# Mutating a nanobody against a Trm112p-like protein

The target was a Trm112p-like protein from Nitrososphaerota.

Target sequence: MNKTMIDILACPIDKNHPLELFEIKEKENVVSEGALFCPKCSRFYPIIEEIPIMLPDELRDKKQEIQFLENFKDKLPEKIITKANPWHL

Starting nanobody, numbered sequentially: EVQLVESGGGLVQPGRSLTLSCAASGFSISDAITGWYRQAPGKQRELVAAIIFDSTLYADSVKGRFTISRDNAKNSIYLQMNSLRPEDTALYYCAAYALIDEKLYRYWGQGTQVTVSS

Predicted structure:
Amino acid sequence: MNKTMIDILACPIDKNHPLELFEIKEKENVVSEGALFCPKCSRFYPIIEEIPIMLPDELRDKKQEIQFLENFKDKLPEKIITKANPWHL
Amino acid sequence: EVQLVESGGGLVQPGRSLTLSCAASGFSISDAITGWYRQAPGKQRELVAAIIFDSTLYADSVKGRFTISRDNAKNSIYLQMNSLRPEDTALYYCAAYALIDEKLYRYWGQGTQVTVSS
């Protein structure tokens, strides 16, 4: 995800803008792994291979996202890891 | 079986236009994240444009020149490329993230070559 895209992205659930960006891996101003966080509904959205997975809850993969949170629990804030919607550790 | 099939690549002169198409099967594009990536020789693959639910995203290098769109009835996505430049020369890939049997998979097409030169 190019970092400038944060200026136009809104939460798909509640339309809140801006979202908070948390970078895990970056190259040349492009976030390849990370997370977006909506402070209004407390939803997180993983960034996988430059794409934020901004889908409705019924179209998301819970098992994969729980594994994402386990893999990066030391690199993301507690509001994502242990308290976020739609699921957390 | 999921498939993404690109078409519409070719050799074009600078300043001209080209439309890429991607036909999807095995999932509904309305339930997926879909987009276009490109890879030039010696460079890393980069995102060109994506449709993410109700939003569209563009790389800064193509903004204002390229337009991504979809046709849900044909289960297809398109990339309209206007004002083409030599720097747009690359292999263009259609991509999708889709939930299949409760797992999110990423799918790639085989790619279509776009060459912009005099």
């Amino acid at each position: 995800m190019n970092k400038t895209m944060i200026d136009i992205l809104a939460c798909p659930i509640d339309k809140n803008h801006p979202l908070e960006l948390f970078e895990i891996k970056e190259k040349e101003n492009v976030v390849s792994e990370g997370a977006l966080f909506c402070p209004k509904c407390s939803r997180f959205y993983p960034i996988i291979e430059e794409i934020p997975i901004m889908l409705p809850d019924e179209l998301r993969d819970k098992k994969q996202e729980i594994q994402f949170l386990e893999n990066f629990k030391d690199k993301l804030p507690e509001k994502i890891i242990t308290k976020a919607n739609p699921w957390h550790l | 079986e999921v498939q993404l099939v690109e078409s519409g690549g070719g050799l074009v002169q600078p300043g001209r236009s080209l439309t890429l198409s991607c036909a999807a099967s095995g999932f509904s594009i309305s339930d997926a994240i879909t987009g276009w990536y490109r890879q030039a020789p010696g460079k890393q693959r980069e995102l060109v444009a994506a449709i993410i639910f109700d939003s569209t995203l563009y790389a800064d290098s193509v903004k204002g020149r390229f337009t991504i769109s979809r046709d849900n009835a044909k289960n297809s996505i398109y990339l309209q490329m206007n004002s083409l430049r030599p720097e747009d020369t690359a292999l263009y890939y259609c991509a999708a993230y889709a939930l299949i049997d409760e797992k999110l998979y990423r799918y790639w097409g085989q790619g279509t070559q776009v060459t912009v030169s005099s």

All structures and binding effects here were computed, and none was measured.

## p.Arg106Lys

Binder Arg106, in CDR3, formed a salt bridge with target Glu49. When introduced here, lysine had essentially no effect on predicted binding and was not kept. It made the same bridge, so either positive side chain seemed adequate.

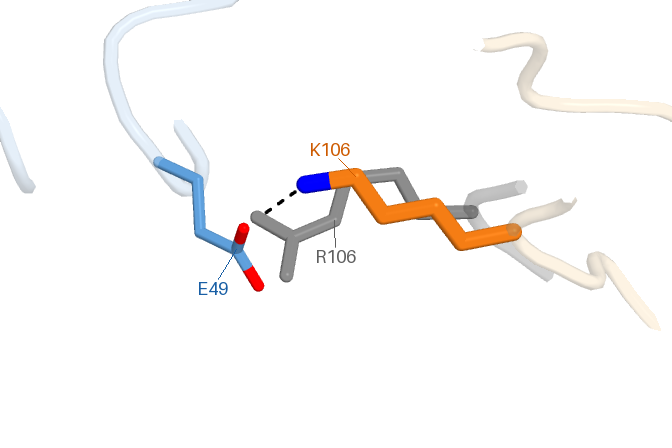
p.Arg106Lys beside target Glu49, with the old side chain gray, the new one orange and the target blue. In every panel, a dashed line is a polar contact in that particular model; the description keeps to bonds found in a majority of the models.

## p.Leu57Asp + p.Arg106Gly

Leu57 in CDR2 rested on target Met5 and Leu9, while binder Arg106 paired with target Glu49. Introducing both mutations sharply lowered predicted binding. No reliable pose emerged, but putting a charge against hydrophobic residues while deleting a salt bridge was plausibly costly.

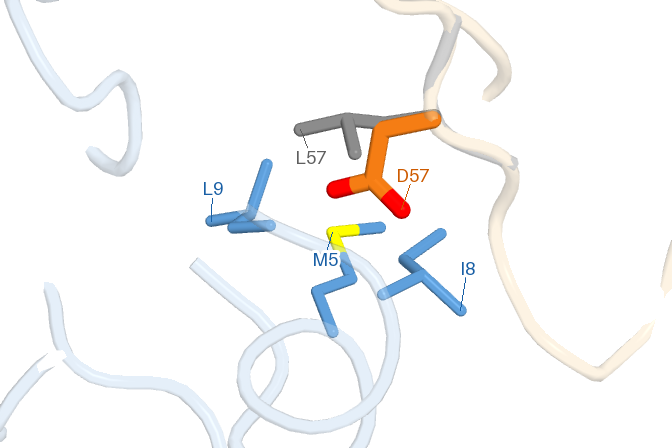
p.Leu57Asp overlaid on the earlier pose, with target Met5, Ile8 and Leu9.

## p.Glu102Lys

Glu102 in CDR3 only grazed target Asp61. For this mutant, predicted binding persisted at about the same level, and the start remained the running best. Lysine was equally peripheral, probably too much so for the charge reversal to matter.

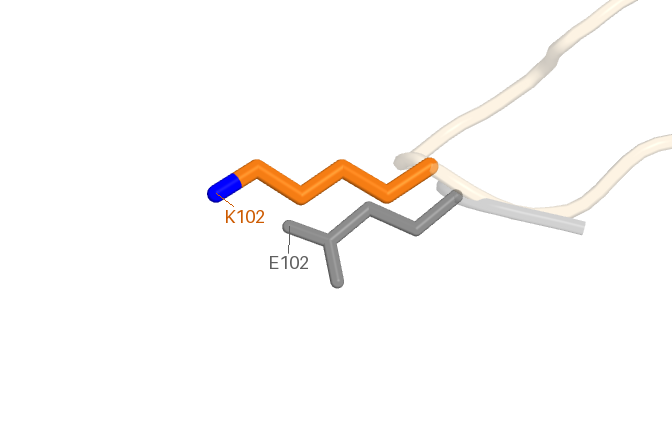
p.Glu102Lys, with no target residue close enough to draw.

## p.Asp31Leu + p.Leu57Pro

Asp31 in CDR1 touched target Leu59, and binder Leu57 lay against target Met5 and Leu9. The pair left the modelled binder about as potent and was dropped. Leu31 still met target Leu59, Pro57 kept only target Met5, and binder Tyr37 lost its hydrogen bond to the target Glu49 backbone. Gains and losses may have cancelled.

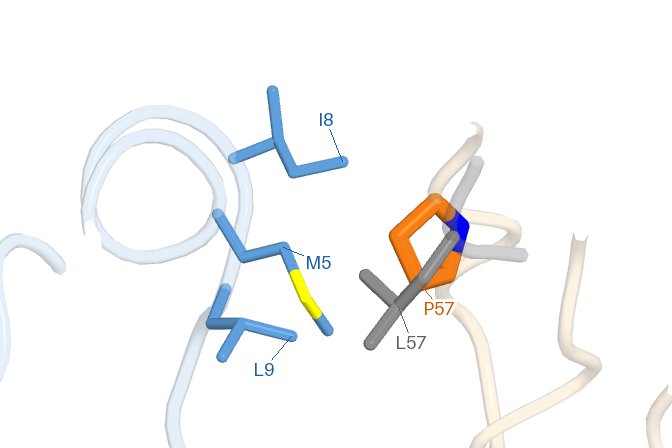
p.Leu57Pro with target Met5, Ile8 and Leu9.

## p.Ile52Asp + p.Phe53Tyr

In CDR2, Ile52 contacted target Pro52 and Met54, and Phe53 contacted target Pro56. Together, these mutations severely impaired predicted binding, leaving no trustworthy pose. I suspect the cost of burying aspartate against a nonpolar surface, though neither mutation was tested alone.

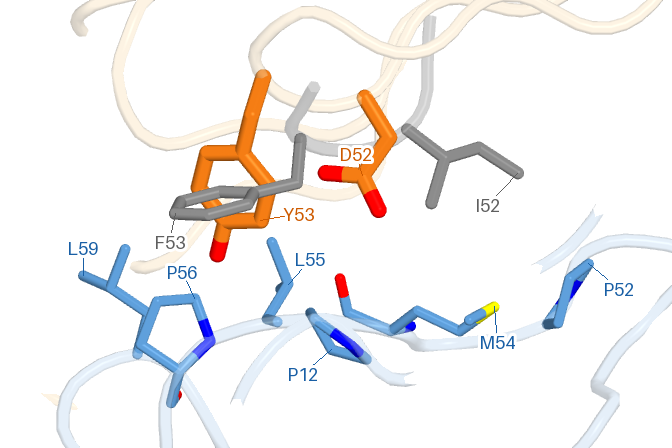
p.Ile52Asp + p.Phe53Tyr overlaid on the earlier pose, near target Pro52, Met54 and Pro56.

## p.Leu57Met + p.Tyr97Phe

Binder Leu57 touched target Met5 and Leu9. Tyr97 in CDR3 hydrogen-bonded to the target's Ile48 backbone and leaned on its Ile51 and Ile53. Introducing the pair raised predicted binding, giving a new running best.

Met57 reached target Met1, Met5, Ile51 and Pro52, while Phe97 gave up the hydrogen bond and sat against target Ile48 and Ile53. Flexible methionine may have fitted this hydrophobic patch better, but either mutation could have contributed.

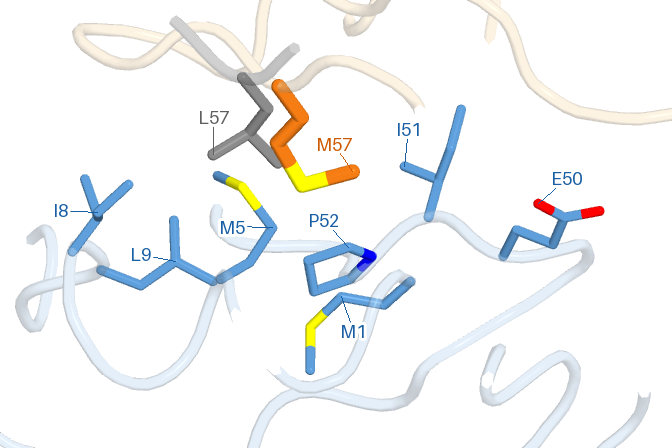
p.Leu57Met among target Met1, Met5, Ile51 and Pro52.

## p.Ile33Val + p.Phe97Ser

Ile33 in CDR1 nestled among target Ile51, Ile53 and Leu55, and binder Phe97 covered target Ile48 and Ile53. For this mutant, predicted binding strength shrank drastically, and its placement was uncertain. Shortening both side chains probably removed too much packing around target Ile53.

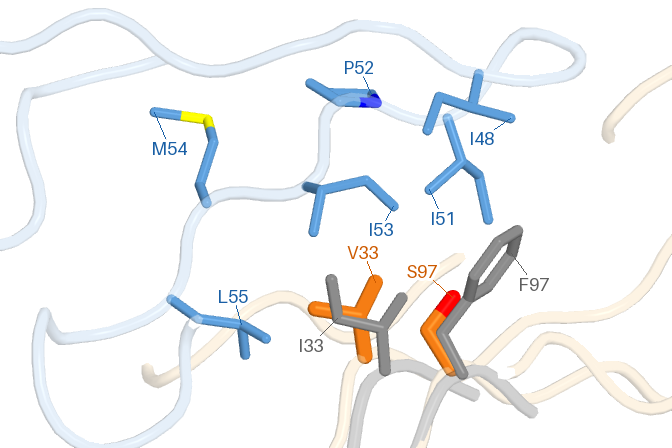
p.Ile33Val + p.Phe97Ser with target Ile48, Ile51, Ile53 and Leu55.

## p.Phe97Arg

Binder Phe97 offered target Ile48 and Ile53 only nonpolar contact. Arginine rendered the binder far more potent in the prediction and was carried forward.

Arg97 formed a salt bridge with the target's Glu49, hydrogen-bonded to its Ile48 backbone and lay along its Ile51 and Ile53. Binder Tyr37 and Arg45 lost their links to target Glu49, while binder Phe53 and Leu104 gained packing. A long aliphatic stem with a charged tip apparently suited this hydrophobic patch with its acidic edge.

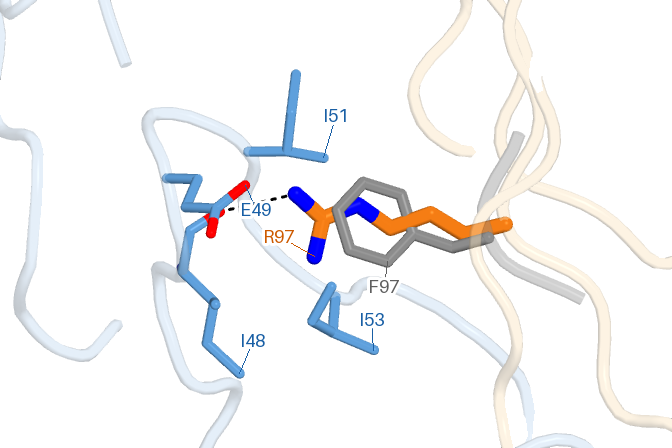
p.Phe97Arg with target Ile48, Glu49, Ile51 and Ile53.

## p.Ser55Tyr + p.Lys103Thr

Ser55 in CDR2 scarcely reached target Met5, Ile8 and Leu9, and Lys103 in CDR3 brushed target Asp61. When introduced together, the mutations improved predicted binding, and both stayed.

Tyr55 packed against target Ile8 and Leu9 and hydrogen-bonded to the target Ala10 backbone, whereas Thr103 remained marginal. The contacts suggested that the ring filled unused space, although its effect was not isolated.

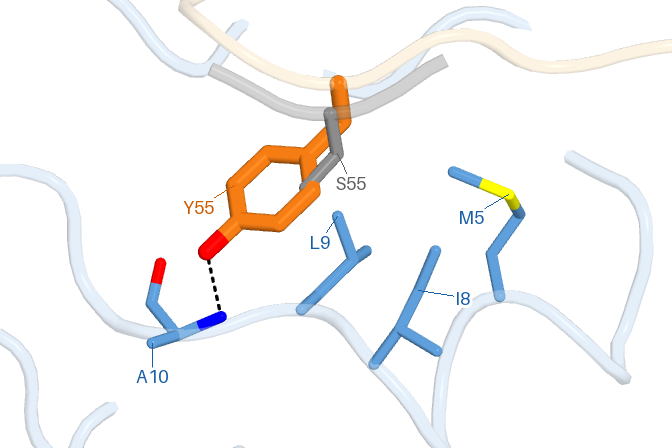
p.Ser55Tyr with target Met5, Ile8, Leu9 and Ala10.

## p.Ala32Ile + p.Ile33Val

In CDR1, Ala32 skimmed target Leu55, while Ile33 engaged target Ile51, Ile53 and Leu55. Introducing these mutations greatly lowered predicted binding. Without a dependable pose, crowding at position 32 and lost packing at 33 were both possible causes.

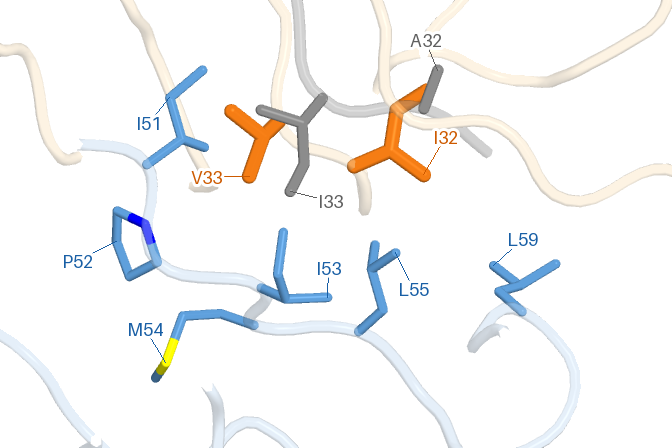
p.Ala32Ile + p.Ile33Val with target Ile51, Ile53, Leu55 and Leu59.

## p.Phe53Met + p.Arg106Lys

Binder Phe53 now rested on target Pro12, and binder Arg106 still bridged to target Glu49. For this mutant, predicted binding strength grew, making it the running best.

Met53 settled against target Leu55 and Pro56, Lys106 kept the bridge, and binder Arg97 lost contact with target Ile53. Since p.Arg106Lys alone had been neutral in the starting design, methionine's fit was the likelier cause.

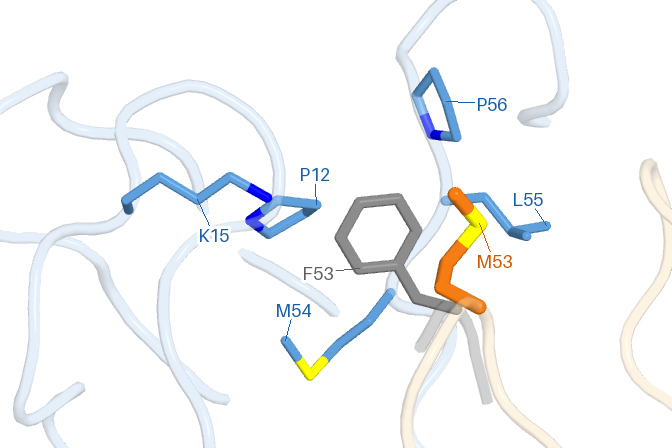
p.Phe53Met near target Pro12, Leu55 and Pro56.

## p.Tyr55Lys + p.Arg97Lys

Binder Tyr55 held target Ile8, Leu9 and Ala10, while binder Arg97 engaged target Glu49 and Ile51. The two lysines rendered the modelled binder far less potent, with no credible pose. Losing the ring's packing, arginine's broader hydrogen-bonding tip, or both could have been responsible.

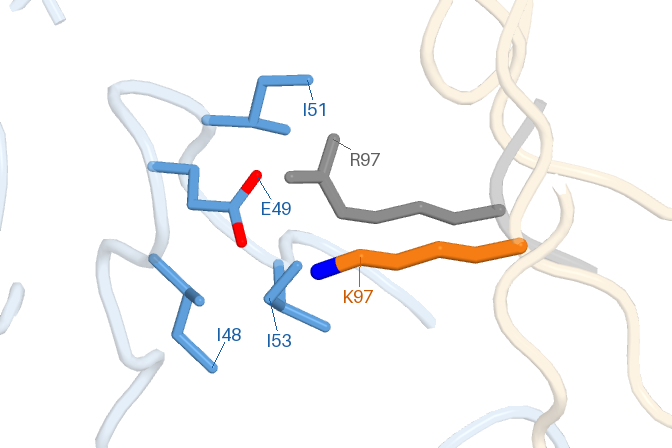
p.Arg97Lys with target Ile48, Glu49, Ile51 and Ile53.

## p.Ile52Val

Binder Ile52 spanned target Pro52 and Met54. When introduced alone, valine impaired predicted binding. It retained only target Met54, while binder Met57 shifted from target Met1 to Pro52 and binder Lys63 lost its hydrogen bond to target Thr4. Isoleucine's extra carbon seemed to help seat CDR2.

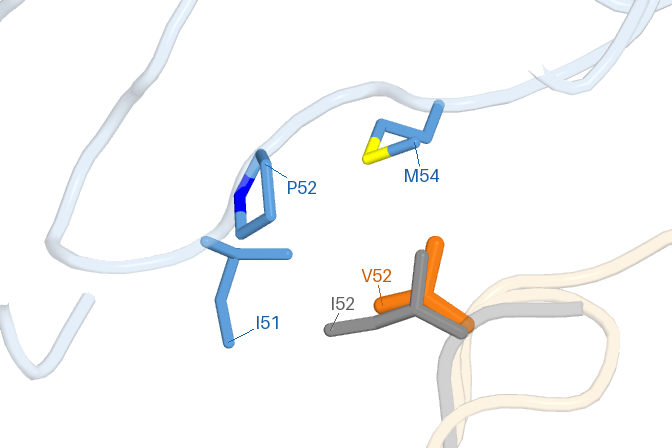
p.Ile52Val with target Ile51, Pro52 and Met54.

## p.Leu104Val + p.Lys106Ser

Leu104 in CDR3 touched target Ile53 and Asp61, with a backbone hydrogen bond to the latter. Binder Lys106 paired with target Glu49. Introducing both mutations lowered predicted binding.

Val104 made backbone hydrogen bonds to target Asp61 and Gln64 but missed target Ile53. Ser106 found no stable partner, and binder Arg97 also lost its salt bridge. New contacts elsewhere apparently could not replace the lost packing and charge pairing.

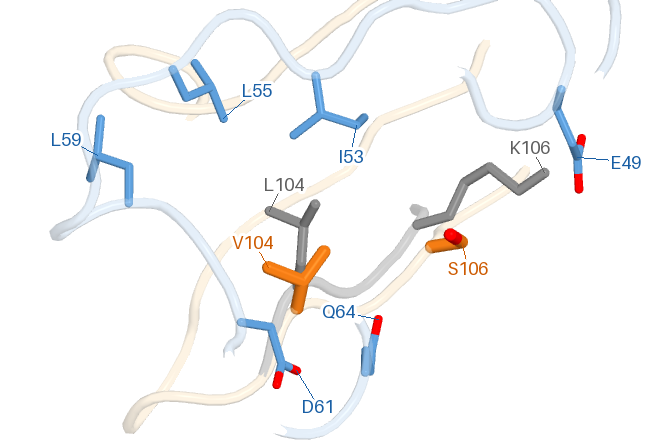
p.Leu104Val + p.Lys106Ser with target Glu49, Ile53, Asp61 and Gln64.

## p.Ile33Val + p.Met57Leu

Binder Ile33 contacted target Ile51, Ile53 and Leu55, and binder Met57 contacted target Met1 and Met5. For this mutant, predicted binding strength shrank steeply. Val33 lost target Ile53, Leu57 traded target Met1 for Pro52, and binder Tyr55 and Arg97 also shed packing. The shorter side chains seemed to loosen the wider interface.

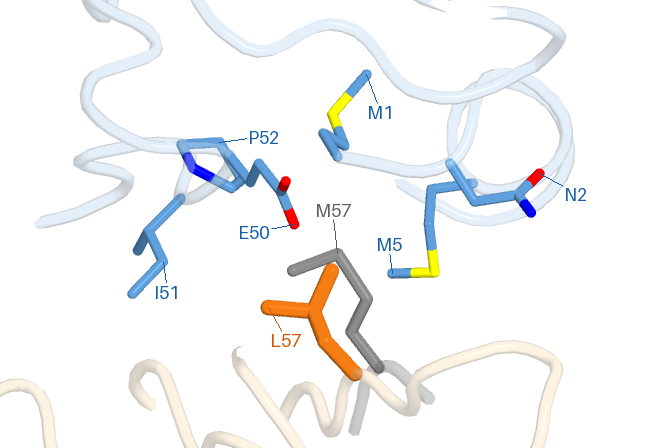
p.Met57Leu near target Met1, Met5 and Pro52.

## p.Met53Leu + p.Arg97Ile

Binder Met53 lay on target Leu55 and Pro56, and binder Arg97 engaged target Glu49 and Ile51. The pair left predicted potency about unchanged and was not adopted.

Leu53 moved to target Pro12 and Met54, and Ile97 kept only target Ile51. The contacts did not explain why losing the salt bridge was tolerated, but a charge at 97 was evidently dispensable in this combination.

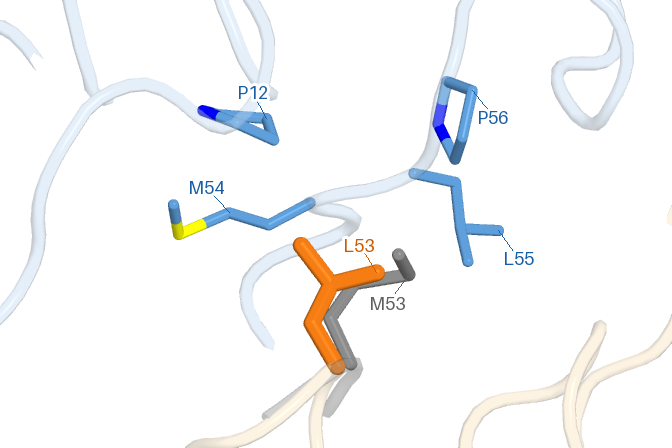
p.Met53Leu with target Pro12, Met54, Leu55 and Pro56.

## p.Met57Leu

Binder Met57 touched Met1 and Met5 at the target's N-terminus. Introduced by itself, leucine impaired predicted binding. It again exchanged target Met1 for Pro52, suggesting that methionine's reach mattered. The drop was smaller than with p.Ile33Val included, implying that valine had carried its own cost.

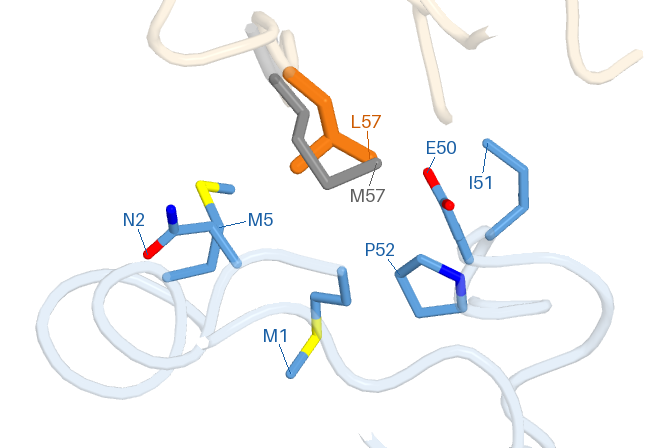
p.Met57Leu with target Met1, Met5, Ile51 and Pro52.

## The final design and what this target wants

The overall best carried p.Phe53Met + p.Ser55Tyr + p.Leu57Met + p.Tyr97Arg + p.Lys103Thr + p.Arg106Lys. It had a confidently modelled interface and was predicted to bind far better than the start.

Final sequence: EVQLVESGGGLVQPGRSLTLSCAASGFSISDAITGWYRQAPGKQRELVAAIIMDYTMYADSVKGRFTISRDNAKNSIYLQMNSLRPEDTALYYCAARALIDETLYKYWGQGTQVTVSS

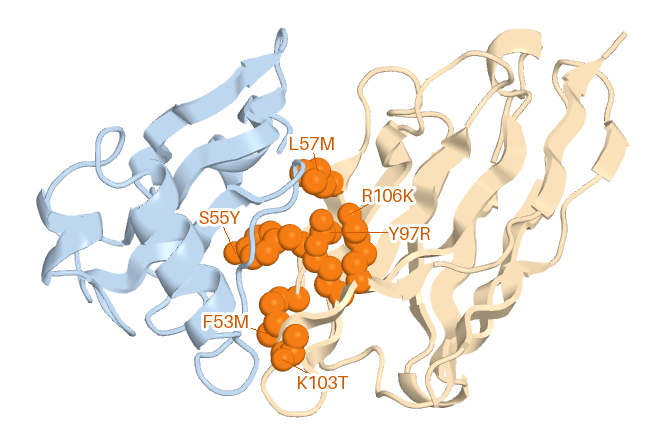
The final complex, with the target pale blue, the binder pale orange and mutated side chains as orange spheres.

The predictions favored full hydrophobic coverage of target Ile51 through Pro56, using binder Ile33, Ile52, Met53 and Leu104. Near the target's N-terminal helix, they favored a long, flexible methionine at binder position 57 and probably tyrosine at 55. Beside target Glu49, they preferred arginine to phenylalanine at binder position 97, although isoleucine was tolerated alongside p.Met53Leu. Either lysine or arginine served at 106, while binder positions 102 and 103 hardly engaged the target.

The predictions argued against trimming binder Ile33 or Ile52 to valine. On the weaker evidence of paired mutations, they also disfavored charges at binder positions 52, 55 and 57, and shortening 104 and 106 together.